Student: What is the target?

Tutor: A SusE outer membrane protein domain-containing protein from Flavobacteriia, possibly just one domain of it. The site combines a face of strands with neighbouring loops.

Student: Here is the target sequence: MSKYNYTLFLLLFLIISCQEIINEENISNDTIQLLAPTNDAILATKQKISFNWEFLSGATNYQLQIATPNFAAANQIVLDTLIGGNDFAVDSLAAKSYEWRVKGFNSAFETAYTSNAFSVE

And here is the starting binder, a nanobody: QVQLVESGGGLVQPGGSLRLSCAASGSLSNILALGWYRQAPGEQRESVASMFSNGIITYADSVKGRFTISRDNAKNTVALQMNSLKPEDTAVYYCHAMQLGSEGSTHYWGQGTQVTVSS

A model of the two together, with the target as the first chain:
Amino acid sequence: MSKYNYTLFLLLFLIISCQEIINEENISNDTIQLLAPTNDAILATKQKISFNWEFLSGATNYQLQIATPNFAAANQIVLDTLIGGNDFAVDSLAAKSYEWRVKGFNSAFETAYTSNAFSVE
Amino acid sequence: QVQLVESGGGLVQPGGSLRLSCAASGSLSNILALGWYRQAPGEQRESVASMFSNGIITYADSVKGRFTISRDNAKNTVALQMNSLKPEDTAVYYCHAMQLGSEGSTHYWGQGTQVTVSS
């Protein structure tokens, strides 16, 4: 008795066509590490507030945003600015709940936002 | 929608100069970057020069000192002055804009203008 081995495996390779850009690092899957204010930090009124995050290789700039009370249900976008470094300070904020977030980008690519909550009391 | 219209491409000899211009029109709020990319036949598209809304300018290493990006904010135009052109600068040059949206950035491209550097 001869056995016939039929191995027909259709390997369907989904070729995802990505546009490749030279001279810009693809940071799309990188994450911004926020340093301060830490998540759920409680800060004093009438004081300077510093926002800090880690440098990301391949990012030329960062978008910093602050919302009250948070981005999902924002009453106000308090700050929306483009930063060339990895820190920023505001003179003071009113006593409220806040969320702040950062994304990094270059001319071709961007990260997702990374967010922390904080309050001013 | 952002519309980008390039002009100024052509044929030049090595060592020559060209000036590219790009006019942006449409909904121009929150443009984060405006600049130039290029693509030679069989090659990947590469960034050449970009100007960010905060004034930061970037250049590809291969063009530093030879190319200069400039902007006329009143007319929403960006220009690329290309000096000391080399055969390896031969490519289609694309104007590019990056616009911030609510969830992420949108990228816009012009039609492209051919630059050919040949003796």

Tutor: Numbering runs sequentially along each chain, without an antibody scheme. Mutations are always in the binder, and I will label the target's residues as such. Every structure and change in binding here is computed, not measured.

Student: Does S50→Y leave binding intact?

Tutor: No, it is predicted to impair it severely. S50, in CDR2, only grazes target S107, and the tyrosine candidate has no reliable pose. There may be no room for a ring.

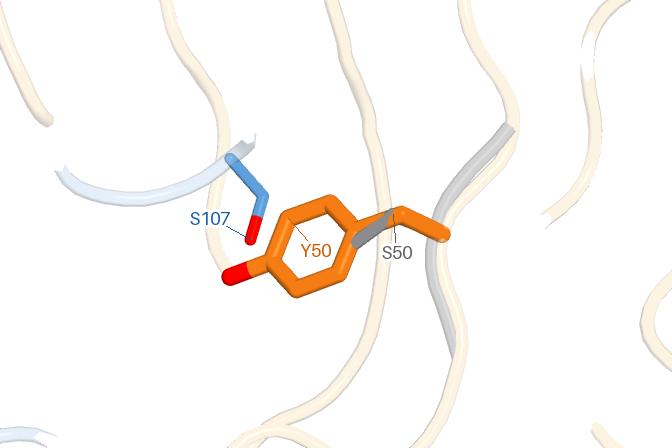
S50→Y on the lead's pose near target S107, with the old side chain gray, the new one orange and the target blue. Dashes in these pictures mark polar contacts in a single prediction; the description keeps to bonds found in a majority of the models.

Student: What is the net effect of F52→Y/N54→W/I56→T/T58→H?

Tutor: A large predicted loss. In CDR2, F52 lies against target T60, N61 and F105 through S107, while N54 hydrogen-bonds to target N61. Rebuilding this patch leaves no convincing complex, though no single mutation can be blamed.

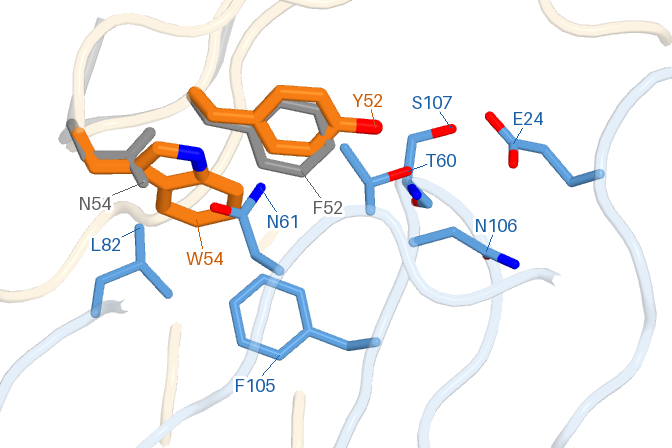
F52→Y and N54→W on the lead's pose, near target N61, L82 and F105.

Student: Should I expect T58→L/M98→N/G104→T/H107→L to change binding?

Tutor: Expect it to be much worse. In CDR3, M98 rests on target F105 and S107, and H107 on target A108. The candidate has no dependable placement; a short, polar asparagine may fill methionine's space poorly.

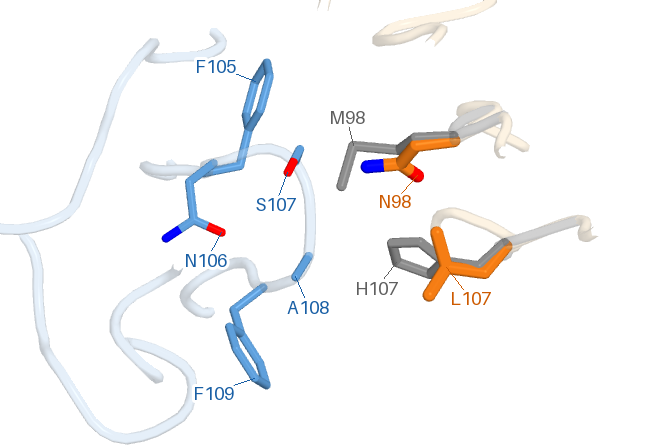
M98→N and H107→L on the lead's pose, near target F105 and A108.

Student: Does binding survive F52→V/S105→A/H107→Y?

Tutor: It is predicted to suffer badly, and the pose becomes uncertain. Valine lacks F52's broad ring, and alanine lacks the hydroxyl that S105, in CDR3, offers target E110. Either could matter, as could the tyrosine.

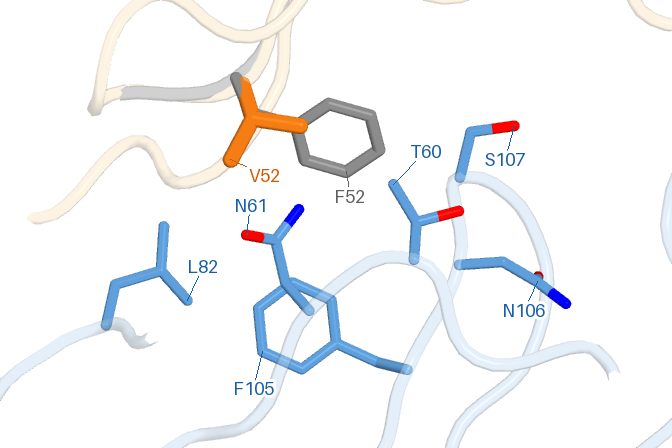
F52→V on the lead's pose, near target T60, N61 and F105.

Student: What is the net effect of S102→F?

Tutor: Essentially none is predicted. S102, in CDR3, has no steady contact. Phenylalanine settles against target Q65, F71 and I77, its backbone hydrogen-bonding to target Q65 and Y113, and binder E103 gains a salt bridge to target R101. These contacts don't explain the lack of benefit. The starting design remains the current lead.

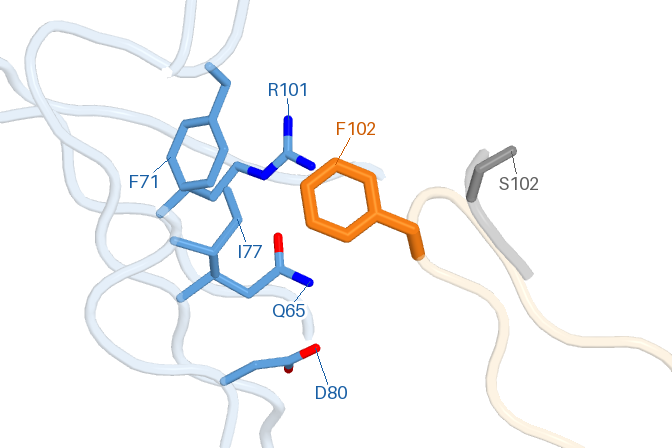
S102→F beside target Q65, F71 and I77.

Student: Should I expect I56→W/S105→D/H107→Y to change binding?

Tutor: Yes, sharply for the worse in the prediction, with no trustworthy pose. Aspartate replaces a hydrogen-bond donor beside target E110 with a like charge, so repulsion is plausible, though the bulky rings could also interfere.

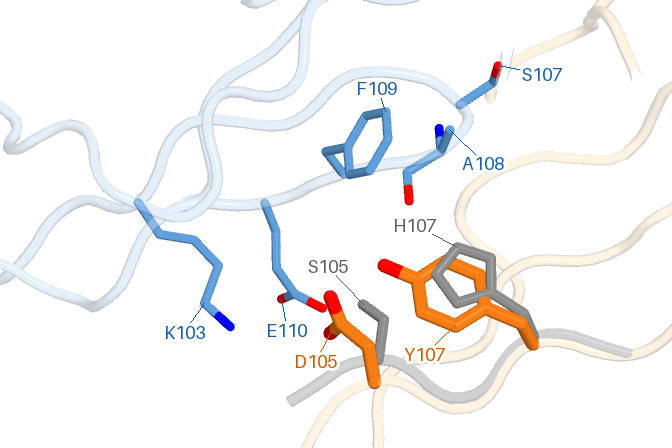
S105→D and H107→Y on the lead's pose, near target E110 and A108.

Student: Does M98→K leave binding intact?

Tutor: Yes, and it is predicted to improve it. Lysine keeps methionine's contact with target S107, gives up target F105 and hydrogen-bonds to the backbone of target N106. A long chain with a donor at its tip seems to suit this loop, even though framework Y37 loses a hydrogen bond. This becomes the current lead.

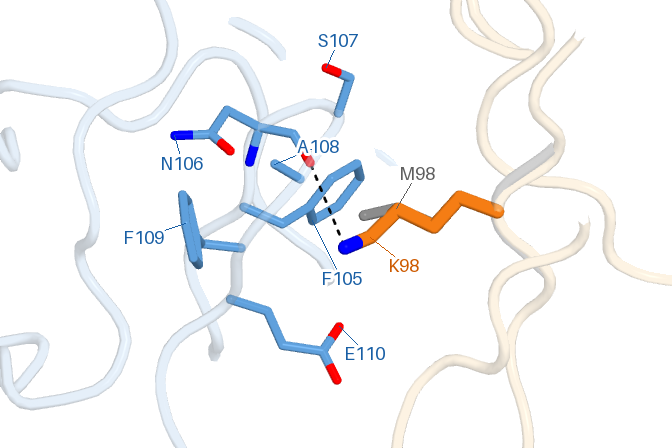
M98→K beside target F105, N106 and S107.

Student: What is the net effect of L32→I/F52→W/G104→D/H107→I?

Tutor: A predicted gain. D104 forms a salt bridge with target K103, which glycine only brushed, despite the like charge of target E110 nearby. W52 covers target N61 and F105 through S107. I32, in CDR1, stays on target F105, and binder L100 joins it, while I107 makes only light contact. The credit can't be divided, and all four enter the current lead.

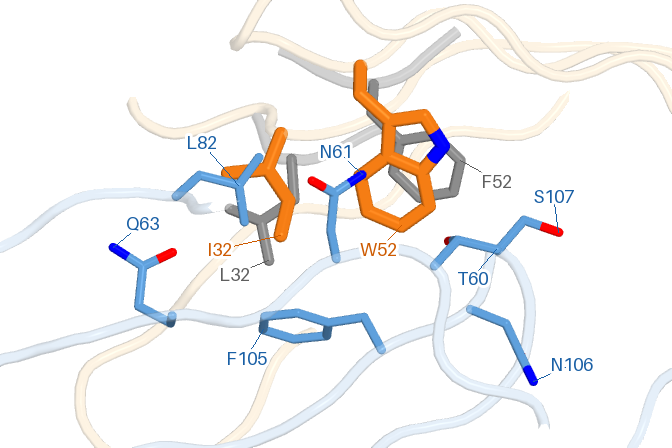
F52→W and L32→I near target N61, L82 and F105.

Student: Should I expect I32→L/W52→F/K98→M/D104→S to change binding?

Tutor: Expect a steep decline. In the current lead, K98 pairs with target E110 and D104 with target K103. Both salt bridges disappear, and binder L100 leaves target F105. Lost charge pairing is a plausible cause, but the other reversions may contribute.

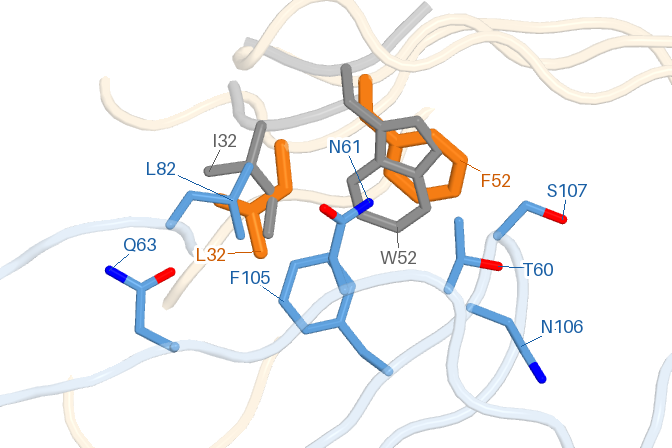
W52→F and I32→L near target N61, L82 and F105.

Student: Does K98→N preserve binding?

Tutor: No, predicted binding falls a long way, and no credible pose emerges. Asparagine is neutral and probably too short to lie along target F105 and S107 as lysine does, or to reach target E110. Polarity alone seems insufficient.

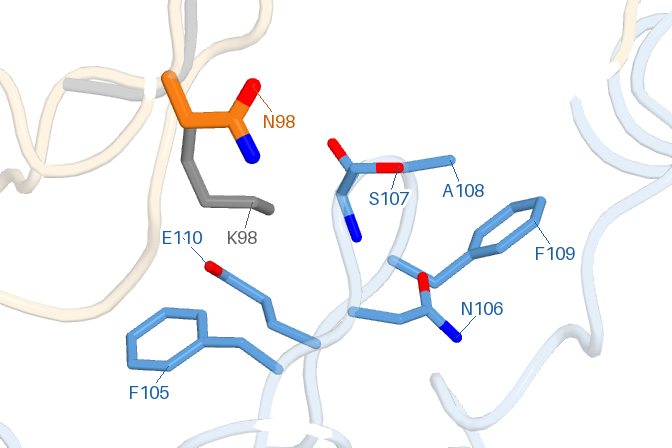
K98→N on the lead's pose, near target F105, S107 and E110.

Student: What is the net effect of I32→F?

Tutor: A heavy predicted loss. Phenylalanine keeps contact with target F105 and adds target L82. However, binder K98 and L100 both come off target F105, and K98 loses its salt bridge. The larger ring may unsettle its neighbours.

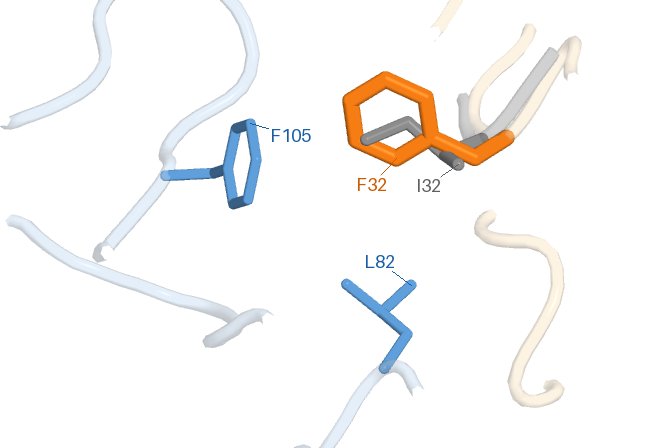
I32→F beside target L82 and F105.

Student: Should I expect S102→Q to change binding?

Tutor: Expect it to stay about the same. Both residues hydrogen-bond to target R101 through their backbone, so the side chain probably matters little in this swap. The current lead stands.

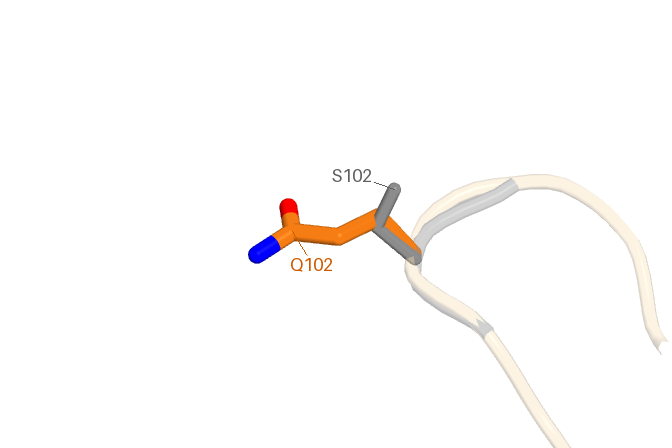
S102→Q, with no target residue close enough to draw.

Student: Does S50→N/L100→V/S102→V/S105→F leave binding intact?

Tutor: No, the prediction is far worse and the placement unreliable. Phenylalanine cannot supply serine's side-chain hydrogen bond to target E110, and valine shortens L100, which sits against target Q63 and F105. These are suspects only.

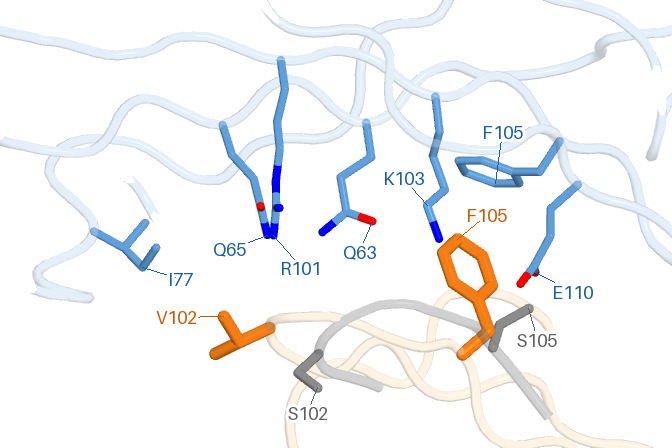
S105→F and S102→V near target R101, K103 and E110.

Student: What is the net effect of A33→V/S102→F/T106→K?

Tutor: A net gain in predicted binding. F102 again nestles against target Q65, F71 and I77, trading the backbone bond to target R101 for bonds to target Q65 and Y113. V33, in CDR1, just reaches target S107, and position 106 has no steady contact before or after. S102→F alone was neutral earlier, so it may need these companions or the intervening changes. All three join the current lead.

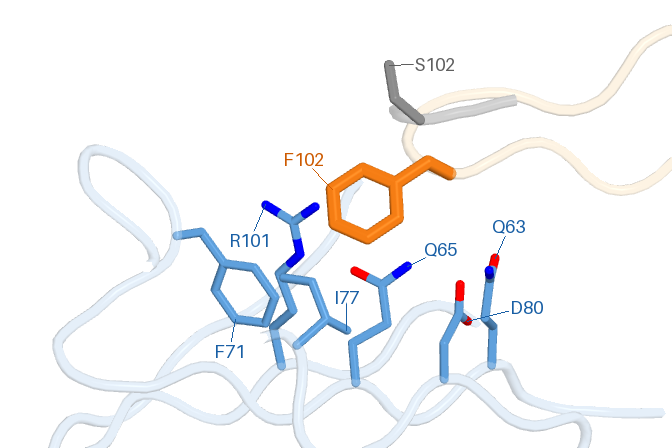
S102→F beside target Q65, F71 and I77.

Student: Should I expect I56→N/K98→H/E103→D/S105→N to change binding?

Tutor: Yes, greatly for the worse in the prediction, with no settled pose. K98 now bonds to the backbone of target N106 and F109, and E103 pairs with target R101. Their shorter replacements may fall short, though the other mutations could share the blame.

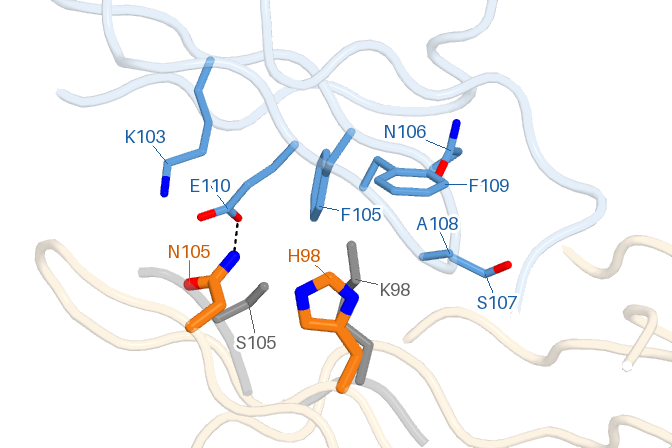
K98→H and S105→N on the lead's pose, near target N106, F109 and E110.

Student: Does binding hold with W52→F/K98→R/D104→G?

Tutor: No, it is predicted to weaken greatly. Phenylalanine touches the same residues as tryptophan, and arginine bonds to the target loop's backbone and pairs with target E110. But glycine loses the salt bridge to target K103. Binder N54, L100 and G101 also lose contacts with target L82, F105 and Q63, respectively.

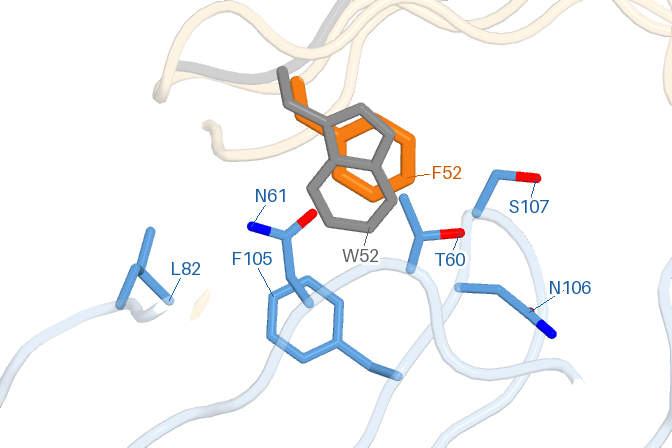
W52→F near target T60, N61 and F105.

Student: What is the net effect of W52→F/K98→R/S105→T?

Tutor: A large predicted loss. Threonine keeps serine's hydrogen bonds to target E110, and D104 is retained, yet the same N54, L100 and G101 contacts vanish. That points toward the shared mutations at 52 and 98, without separating them.

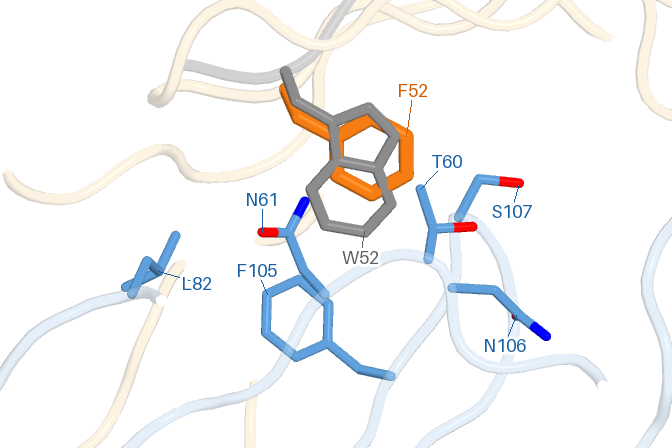
W52→F near target F105, N106 and S107.

Student: Should I expect I32→L/S50→G/G101→S/S105→A to change binding?

Tutor: Expect it to be far weaker. Leucine keeps isoleucine's contacts, and glycine gives up a faint touch on target S107. S101 loses the backbone bond to target Q63, and A105 retains only its backbone bond to target E110. Framework S47 also loses its backbone pairing with target I22. The lost hydrogen bonds may add up.

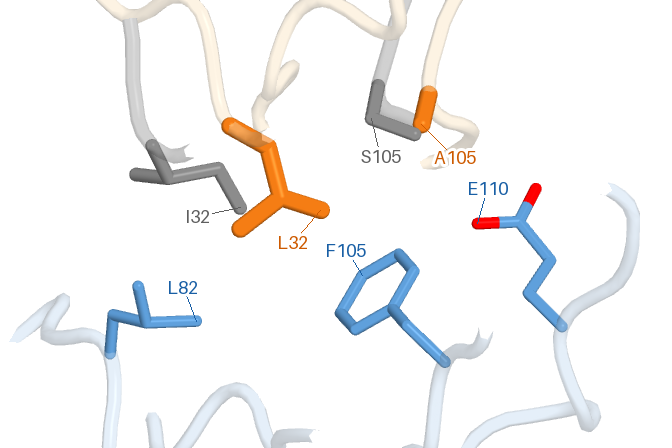
I32→L and S105→A near target L82, F105 and E110.

Student: Does Q99→E leave binding intact?

Tutor: Yes, essentially untouched in the prediction. Neither residue at this CDR3 position contacts the target steadily, which may explain the tolerance, although some packing shifts elsewhere. The current lead keeps Q99.

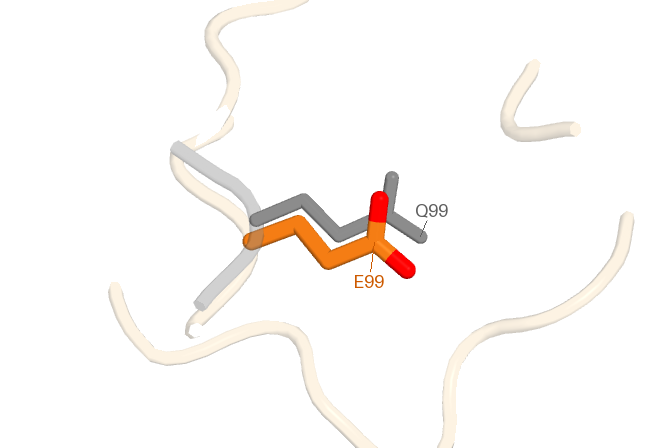
Q99→E, with no target residue close enough to draw.

Student: Which design is best overall?

Tutor: The one carrying L32→I/A33→V/F52→W/M98→K/S102→F/G104→D/T106→K/H107→I. It is predicted to bind far better than the start, with a confidently modelled interface.

Its sequence is: QVQLVESGGGLVQPGGSLRLSCAASGSLSNIIVLGWYRQAPGEQRESVASMWSNGIITYADSVKGRFTISRDNAKNTVALQMNSLKPEDTAVYYCHAKQLGFEDSKIYWGQGTQVTVSS

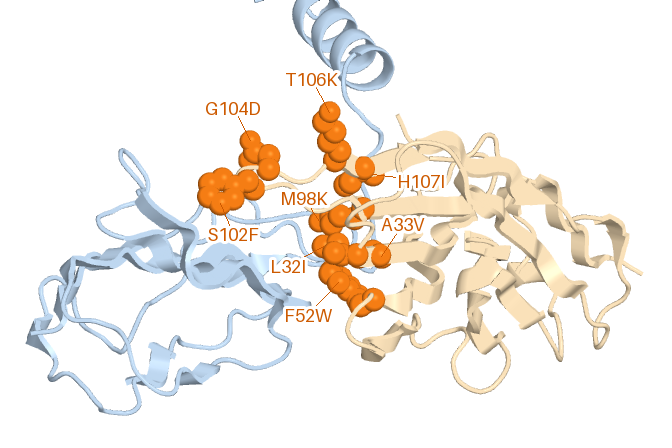
The final complex, with the target pale blue, the binder pale orange and the changed side chains as orange spheres.

Student: What does this target want from a binder?

Tutor: The predictions favor snug hydrophobic cover around target F105, from I32, W52 and L100. They favor a long donor at 98, specifically lysine, reaching the backbone of the target loop from N106 to F109. Acidic E103 and D104 complement target R101 and K103, while the small hydroxyl of S105 suits target E110 and G101 bonds to target Q63. F102 fits against target F71 and I77, though its individual benefit is unproven. The framework from Y37 to S47 holds the target's Q19 to E24 stretch, but was never varied.

The predictions argue against tyrosine at 50, phenylalanine at 32 and asparagine at 98. Replacing S105, or exchanging W52 and K98 for phenylalanine and arginine, also looks risky, although that evidence comes only from combined mutations.